Computed substitutions in a nanobody against a mycobacterial carrier domain

The surface covered by the binder was a mostly helical face of the target, where alanine, methionine and leucine side chains formed a greasy patch edged by acidic residues and an arginine. The target was the carrier domain-containing protein from Mycobacterium sp. shizuoka-1, and the binder was a nanobody of 118 residues. Both the structures and the binding outcomes described here were computed; none was measured.

Target sequence: MGTVDEKMNAAIRSALRLDSSVDLTTLEYHESPGWDSVGHMALVAALELEFDCMLDTDEILEMNSYARITSIMAGHV
Starting nanobody: QVQLVEYGGGSVQAGGYLRLSCVASGSTSSILGYGWYRQAPGKERELVASIVLGGATLYADSVKGRFTISRDNAKNTVYLQMNSLKPEDTAVYYCAAVALLGSIQKYWGQGTQVTVSS

This is the structural model for those sequences.
Amino acid sequence: MGTVDEKMNAAIRSALRLDSSVDLTTLEYHESPGWDSVGHMALVAALELEFDCMLDTDEILEMNSYARITSIMAGHV
Amino acid sequence: QVQLVEYGGGSVQAGGYLRLSCVASGSTSSILGYGWYRQAPGKERELVASIVLGGATLYADSVKGRFTISRDNAKNTVYLQMNSLKPEDTAVYYCAAVALLGSIQKYWGQGTQVTVSS
């Protein structure tokens, strides 16, 4: 089974349509290509499916950077 | 509410193929993504493949290159094409959907058995 970070990063790249050249650690909501409101909902769905979990409303709203995604998802693994 | 029904399970020899389908009904316009999961006896349920809003897909490493997830929006149906099947693929396969209905909700089908004999 892949590492938590590997699964999380794959979900982020897939949902936001980011190729391997993008440094994920720099991602920010509404600043990074593809991370608008539609991309955000795709990301939430991808993470919930990958980790077989449910994110609550506060977590979804706070999930606005790579560091925040990492911190939030650590509570669900 | 969303209802999901899986079809297409069965028994096949190793090296064979099957195509599963999952038909969604109810509040289908609220669906943000689908996943196919599987669970073999004595093992944890695992994500096999997913497809989300915009068509982006993900696969478990164990099935990459052999399985393909796809969606027909007009039919509210998601498919899992399973090629080059192995005995290790034997499991109950479940369809799941993530939807926004006031809050984020997850829905599950009943599961369909796939058996791959060597």

Residues were numbered sequentially along each chain, not by an antibody scheme. In the starting design, CDR2 lay along the target's helices: V52 packed on the target's A45 and A46, A56 on S14, and L58 on A10, A11 and S14, while the backbones of G54 and T57 hydrogen-bonded to R17 and S14. In CDR3, V98 packed on A45, E48 and L49, I104 on V44 and I60, and K106 formed a salt bridge with D52. Framework residues Y37, R45 and L47 met the target around L49, E50 and D52. Each mutant was compared with the template, the best design so far, and its substitutions were carried forward only if it replaced that template.

1. The first mutant combined V to K at position 52, A to Y at position 56 and K to N at position 106, and was far inferior to the template by the score. The model gave no dependable placement for it, so its new contacts could not be read. In the template, V52 sat against the target's A45 and A46, and K106 paired with D52. Asparagine carries no charge to answer D52, which may have contributed, but the three effects could not be separated.

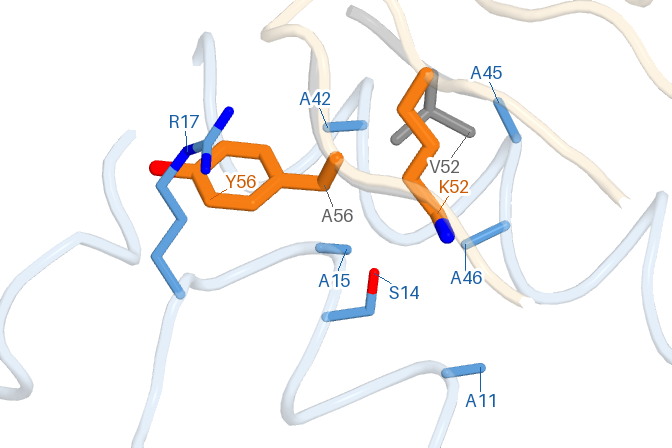
Close-up of V52K and A56Y laid onto the earlier design's pose, with old side chains gray, new ones orange and target residues, including S14, A45 and A46, blue. Dashes in these pictures mark polar contacts in a single prediction; a bond that most other predictions lack is treated as absent in the text.

2. With A to S at position 56 and I to R at position 104, the mutant was superior to the template by the score and replaced it. S56 gained a side-chain hydrogen bond to the backbone of the target's S14. R104 kept the packing of I104 on V44 and I60 and added a salt bridge with E48. Elsewhere, L53 gained M41, while L32, L47 and V98 each lost a contact. The positive charge facing E48 probably helped, though the pair was tested only together.

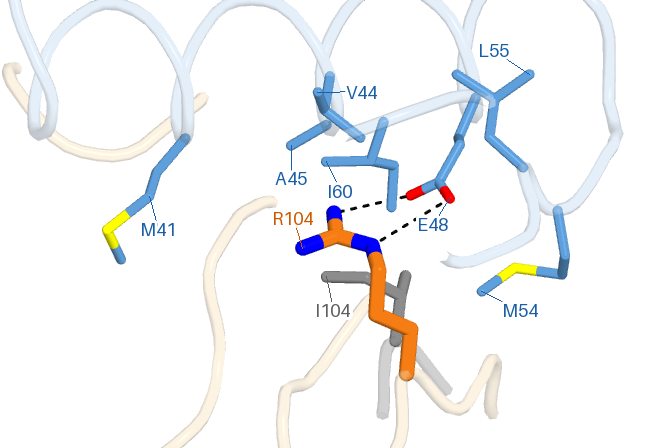
Close-up of I104R beside the target's V44, E48 and I60.

3. Next came G to D at position 54, G to N at position 55 and S to T at position 56, a mutant expected to be a much weaker binder than the template. D54 made no steady contact, and the backbone hydrogen bond from G54 to the target's R17 disappeared. N55 and T56 both hydrogen-bonded to R17, but T56 gave up the bond to the backbone of S14. V52 gained A42, whereas L53 lost M41 and V98 lost E48. The new bonds to R17 evidently did not compensate, and the contacts alone do not account for so large a drop.

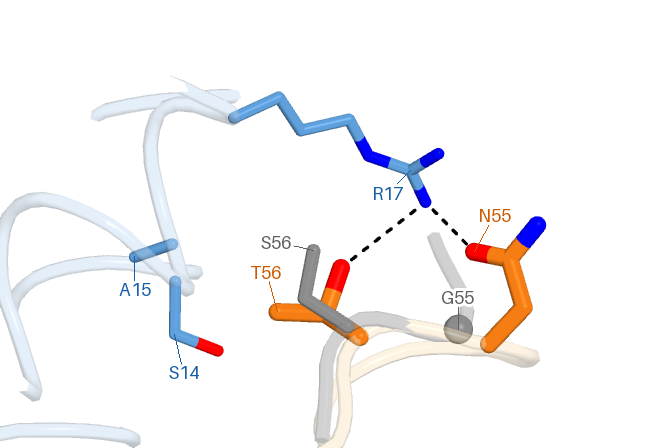
Close-up of S56T and G55N near the target's S14, A15 and R17.

4. L to I at position 58, made alone, was predicted to weaken binding. I58 still packed on the target's A11 and S14 but no longer reached A10. S56 added packing on S14, while L53 let go of M41 and A42. Isoleucine is as greasy as leucine and of the same size, so the difference probably lay in its shape, which seemed to fill this alanine-lined site less well.

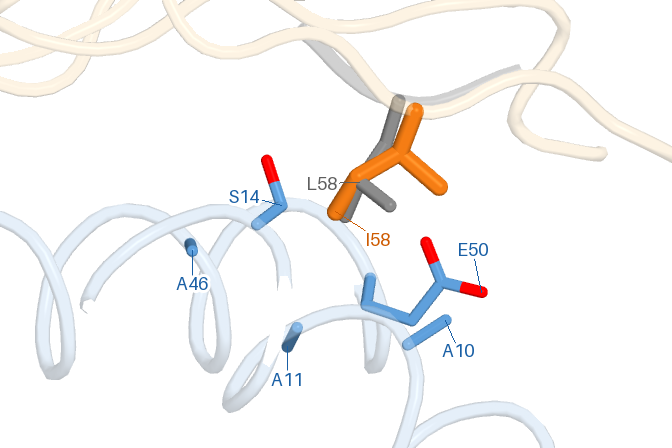
Close-up of L58I against the target's A10, A11 and S14.

5. L to S at position 53, S to Y at position 56 and L to T at position 58 together gave a mutant far inferior to the template by the score. S53 kept only a marginal contact with the target's A42 and lost M41. Y56 packed on S14 and R17 but made no hydrogen bond to the S14 backbone. T58 exchanged its packing on A10, A11 and S14 for a hydrogen bond to E50, and G54 lost its bond to R17. Replacing two leucines with small polar residues probably stripped away greasy contact.

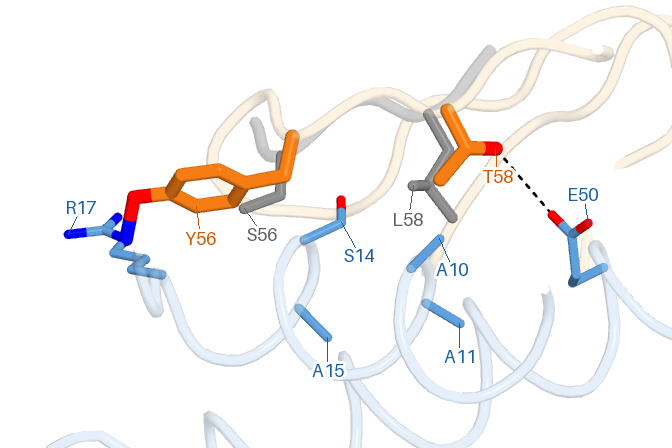
Close-up of L58T and S56Y beside the target's A10, S14, R17 and E50.

6. The mutant carrying L to I at position 58 and K to M at position 106 was expected to be a far weaker binder. I58 lost the target's A10 and touched E50, and L53 again released M41 and A42. M106 packed on E48 and M54, but the salt bridge between K106 and D52 was gone. The same isoleucine alone had cost less against this template, so the loss of charge at position 106 plausibly added to the damage.

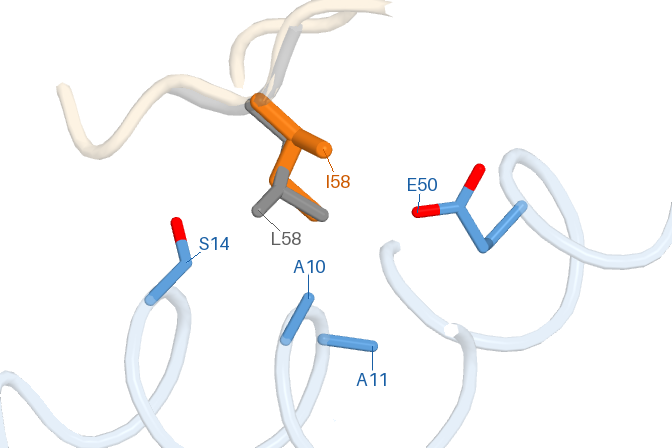
Close-up of L58I near the target's A10, A11, S14 and E50.

7. R to K at position 104 and K to N at position 106 were predicted, as a pair, to weaken binding greatly. No reliable pose emerged. The template had R104 paired with the target's E48 and packed on V44 and I60, with K106 paired with D52 and packed on M54. Lysine preserves the positive charge at position 104, whereas asparagine removes the one at position 106, so the latter is the likelier weakness, though this mutant could not prove it.

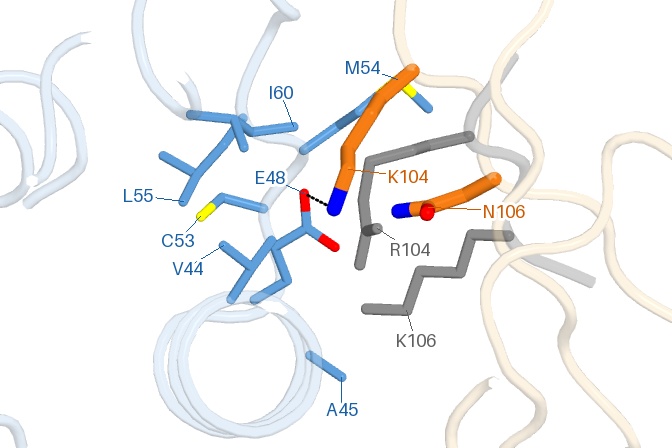
Close-up of R104K and K106N near the target's E48, M54 and I60.

8. L to F at position 32, G to P at position 35 and V to P at position 52 produced a mutant far inferior by the score. Its placement on the target could not be trusted. L32 and G35 had made only marginal contacts, with the target's A45 and L49 respectively, while V52 had packed on A45 and A46. Proline is rigid, and two of them may have disturbed the binder's own backbone, but the share of each substitution remained unknown.

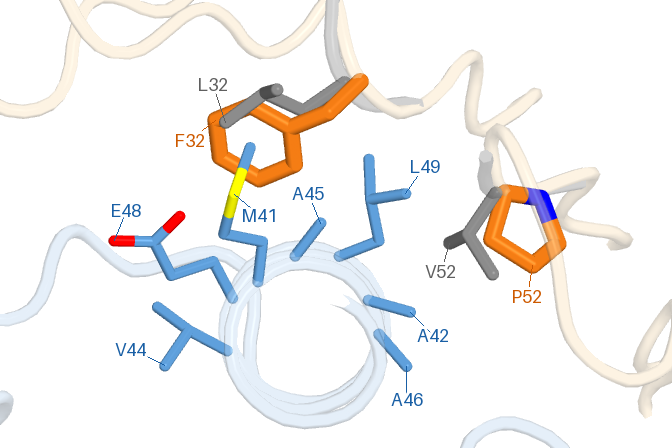
Close-up of V52P and L32F laid onto the earlier design's pose, beside the target's M41, A45 and A46.

9. For G to D at position 55, S to P at position 56 and R to I at position 104, the mutant was expected to bind much more weakly than the template. Again the model settled on no convincing pose. Proline has no hydroxyl to replace the bond from S56 to the backbone of the target's S14, and isoleucine cannot pair with E48. Isoleucine had nevertheless been tolerated at position 104 in the starting design, so it was probably not the whole cause.

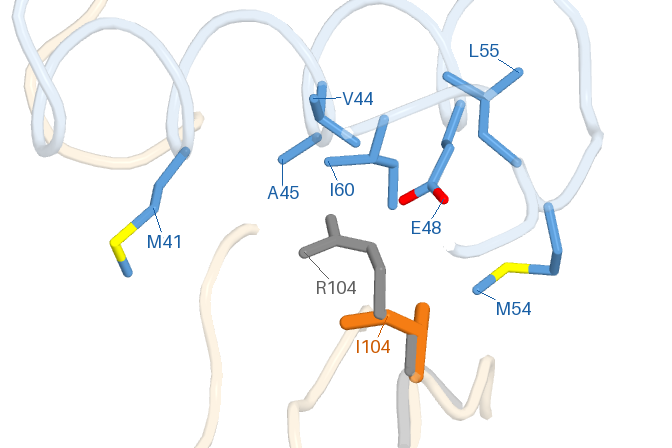
Close-up of R104I laid onto the earlier design's pose, near the target's V44, E48 and I60.

10. G to D at position 55, S to Q at position 56 and K to R at position 106 made a mutant predicted to strengthen binding, and it became the new template. D55 made no steady contact. Q56 packed on the target's S14, A15 and R17 and hydrogen-bonded to the backbone of A15. R106 kept the salt bridge with D52 and the packing on M54, and added hydrogen bonds to the backbones of E48 and C53. V98 exchanged E48 for A45. The larger polar side chains at positions 56 and 106 probably helped by reaching more partners, but the gain belonged to the trio.

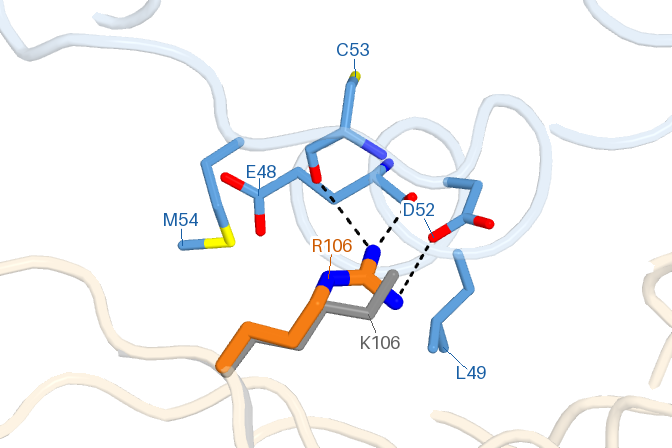
Close-up of K106R among the target's E48, D52, C53 and M54.

11. Y to I at position 34, S to D at position 50 and G to P at position 54 left the mutant far inferior to the template by the score. No trustworthy pose was obtained. Y34 had grazed the target's L49, S50 had packed on the same leucine, and the backbone of G54 had bonded to R17. A negative charge at position 50 would suit greasy L49 poorly, which is one possible reason among three confounded changes.

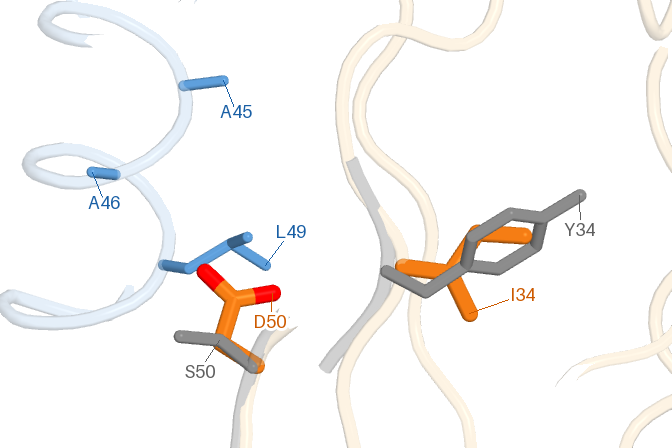
Close-up of S50D and Y34I laid onto the earlier design's pose, beside the target's A45, A46 and L49.

12. The mutant with L to I at position 58 and R to N at position 106 was expected to be a much weaker binder. The model could not place it with confidence. R106 had held D52 through a salt bridge and the backbones of the target's E48 and C53 through hydrogen bonds, while L58 had packed on A10 and A11. Asparagine is shorter and uncharged, so it probably could not replace that network, although isoleucine was present too.

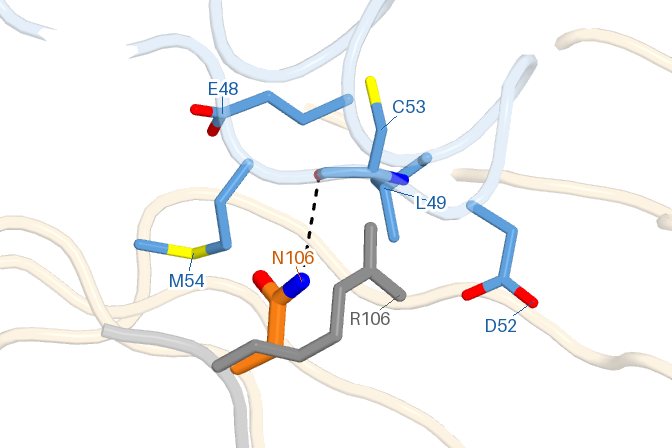
Close-up of R106N near the target's E48, D52, C53 and M54.

13. L to F at position 32, S to N at position 50 and L to K at position 58 were together predicted to weaken binding strongly. Yet F32 still packed on the target's M41, N50 on L49, and K58 on A10 and A11, with a new salt bridge to E50. Q56 exchanged its bond to the A15 backbone for one to R17, and Y37 lost D52. The contacts do not explain the size of the loss; placing a charged lysine among alanines may have been costly.

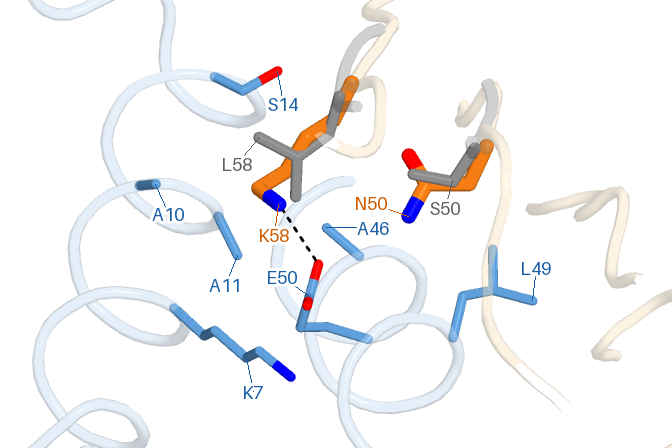
Close-up of L58K and S50N near the target's A10, A11, L49 and E50.

14. L to E at position 32, Q to L at position 56 and L to I at position 58 gave a mutant far inferior by the score. E32 still packed on the target's M41. L56 kept A15 and R17 but lost S14 and the bond to the A15 backbone, and I58 traded A10 for S14 and E50. L101 gained M41 and R104 gained the L55 backbone, while L53 lost M41, G54 lost its bond to R17 and V98 lost A45. A negative charge against greasy M41 may have contributed, but the cause could not be isolated.

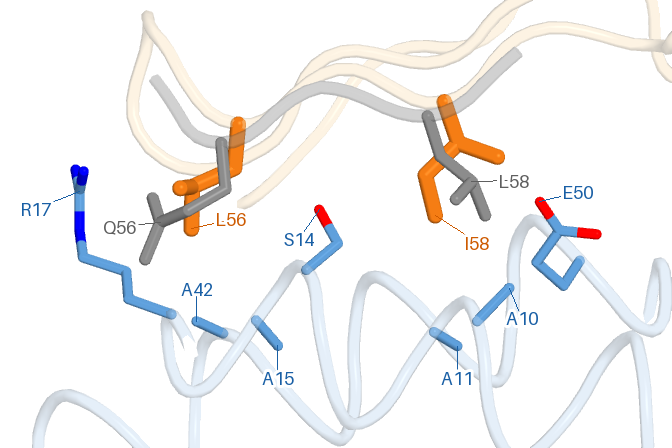
Close-up of Q56L and L58I beside the target's A10, A15, R17 and E50.

15. Q to S at position 56, tested alone, gave a mutant inferior to the template by the score. S56 packed on the target's S14 and hydrogen-bonded to its backbone, but the contacts with A15 and R17 were lost. Serine is shorter than glutamine, which probably explains the reduced reach.

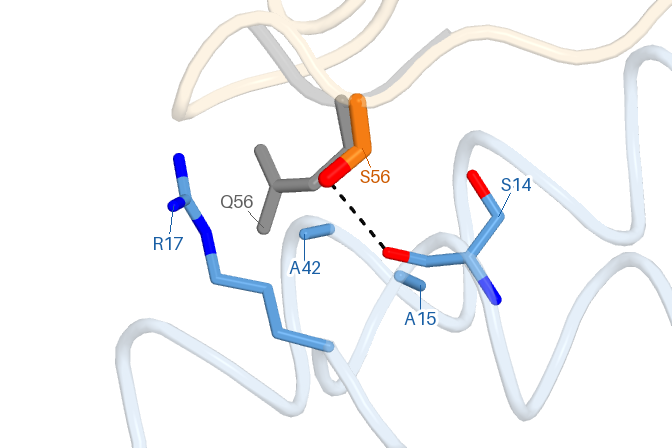
Close-up of Q56S near the target's S14, A15 and R17.

16. G to P at position 33, G to M at position 35 and S to G at position 50 formed a mutant expected to bind far more weakly. It yielded no dependable pose. The two glycines had barely met the target's L49, and S50 had packed on it. Added bulk at the glycines may have upset the fit, but this combination did not show which change mattered.

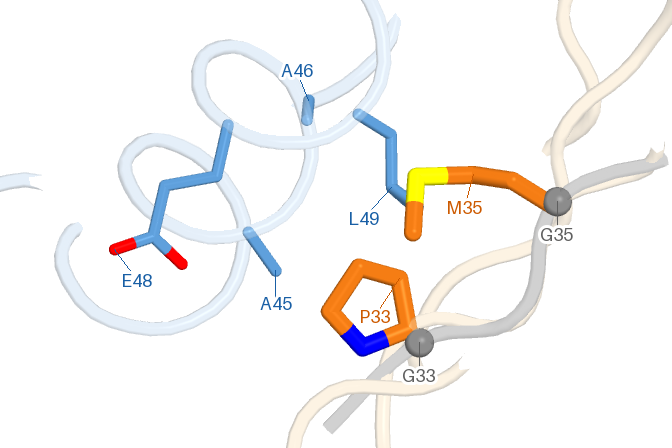
Close-up of G33P and G35M laid onto the earlier design's pose, near the target's A45, E48 and L49.

17. Q to L at position 56, on its own, was predicted to weaken binding. L56 still packed on the target's S14, A15 and R17 but lost the hydrogen bond to the A15 backbone. L32 gained A45 and D55 gained a salt bridge with R17, while L53 lost M41 and G54 its bond to R17. Leucine is similar in size to glutamine but nonpolar, so the missing hydrogen bond is a likely reason.

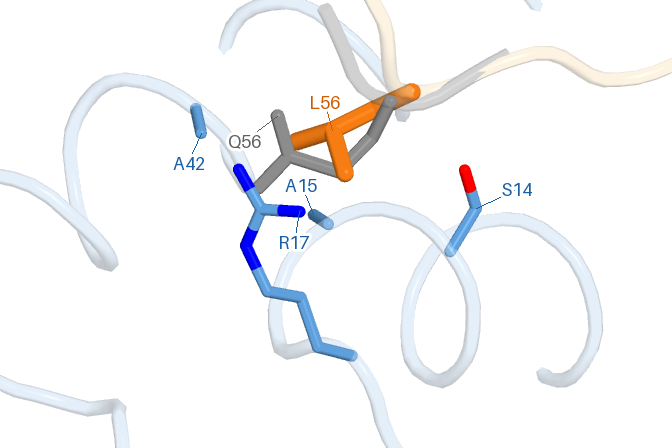
Close-up of Q56L near the target's S14, A15 and R17.

18. G to M at position 35, the sole substitution, left the mutant far inferior to the template by the score. No reliable pose was found. Since G35 had only grazed the target's L49, little direct contact was at stake; the likelier problem was the size of methionine where glycine had no side chain at all.

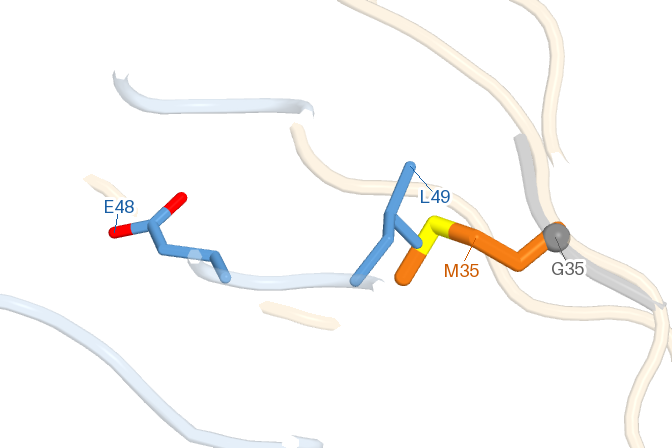
Close-up of G35M laid onto the earlier design's pose, beside the target's E48 and L49.

19. R to S at position 104, again a single substitution, made a mutant expected to be a stronger binder than the template, which it replaced. S104 hydrogen-bonded to the target's E48, in place of the salt bridge from R104, and the packing on I60 was lost. The contacts do not explain the gain, since they became fewer. Perhaps a small polar residue was enough to satisfy E48 here.

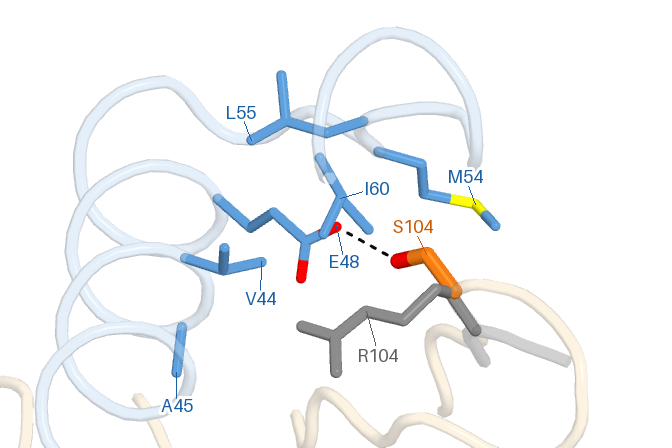
Close-up of R104S near the target's V44, E48 and I60.

The best design of the series therefore carried D55, Q56, S104 and R106, and was far superior to the starting design by the score.

Best design: QVQLVEYGGGSVQAGGYLRLSCVASGSTSSILGYGWYRQAPGKERELVASIVLGDQTLYADSVKGRFTISRDNAKNTVYLQMNSLKPEDTAVYYCAAVALLGSSQRYWGQGTQVTVSS

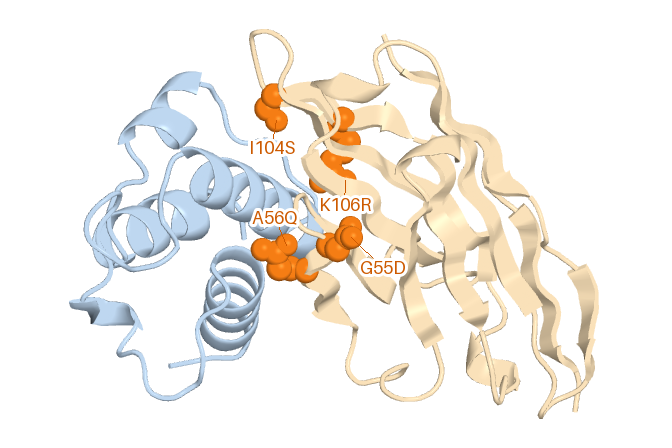
The whole complex, with the target pale blue, the binder pale orange and the side chains that differ from the start shown as orange spheres.

For this target, the predictions favored a greasy CDR2 flanked by well-placed polar groups. Position 58 called for leucine against A10, A11 and S14: isoleucine alone was inferior, and threonine and lysine failed in company. Position 56 favored glutamine, which is long enough to reach A15 and R17 and polar enough to bond to the A15 backbone; serine and leucine were each inferior when tested alone. L53 and V52 supplied further greasy contact with the helix bearing M41, A42, A45 and A46, and their replacements failed only within combinations, so those lessons are tentative.

At position 106, a long, positively charged side chain suited D52. Arginine arrived with a gain shared by other changes, while asparagine and methionine appeared only in mutants that fared far worse. Position 104 favored a small polar residue facing E48: serine improved on arginine in isolation, although the contacts did not show why. D55 came with an improvement but made no steady contact, so its value is unproven.

Bulk at position 35 is best avoided, as methionine alone was severely unfavorable. Keeping G54, whose backbone met R17, also seems prudent, since aspartate and proline there failed, though always alongside other changes. The same caution applies to S50, and to L32, where neither phenylalanine nor glutamate appeared in a successful mutant. Y37 and R45, never altered, kept their contacts with L49 and D52 in the best design and are reasonably left alone.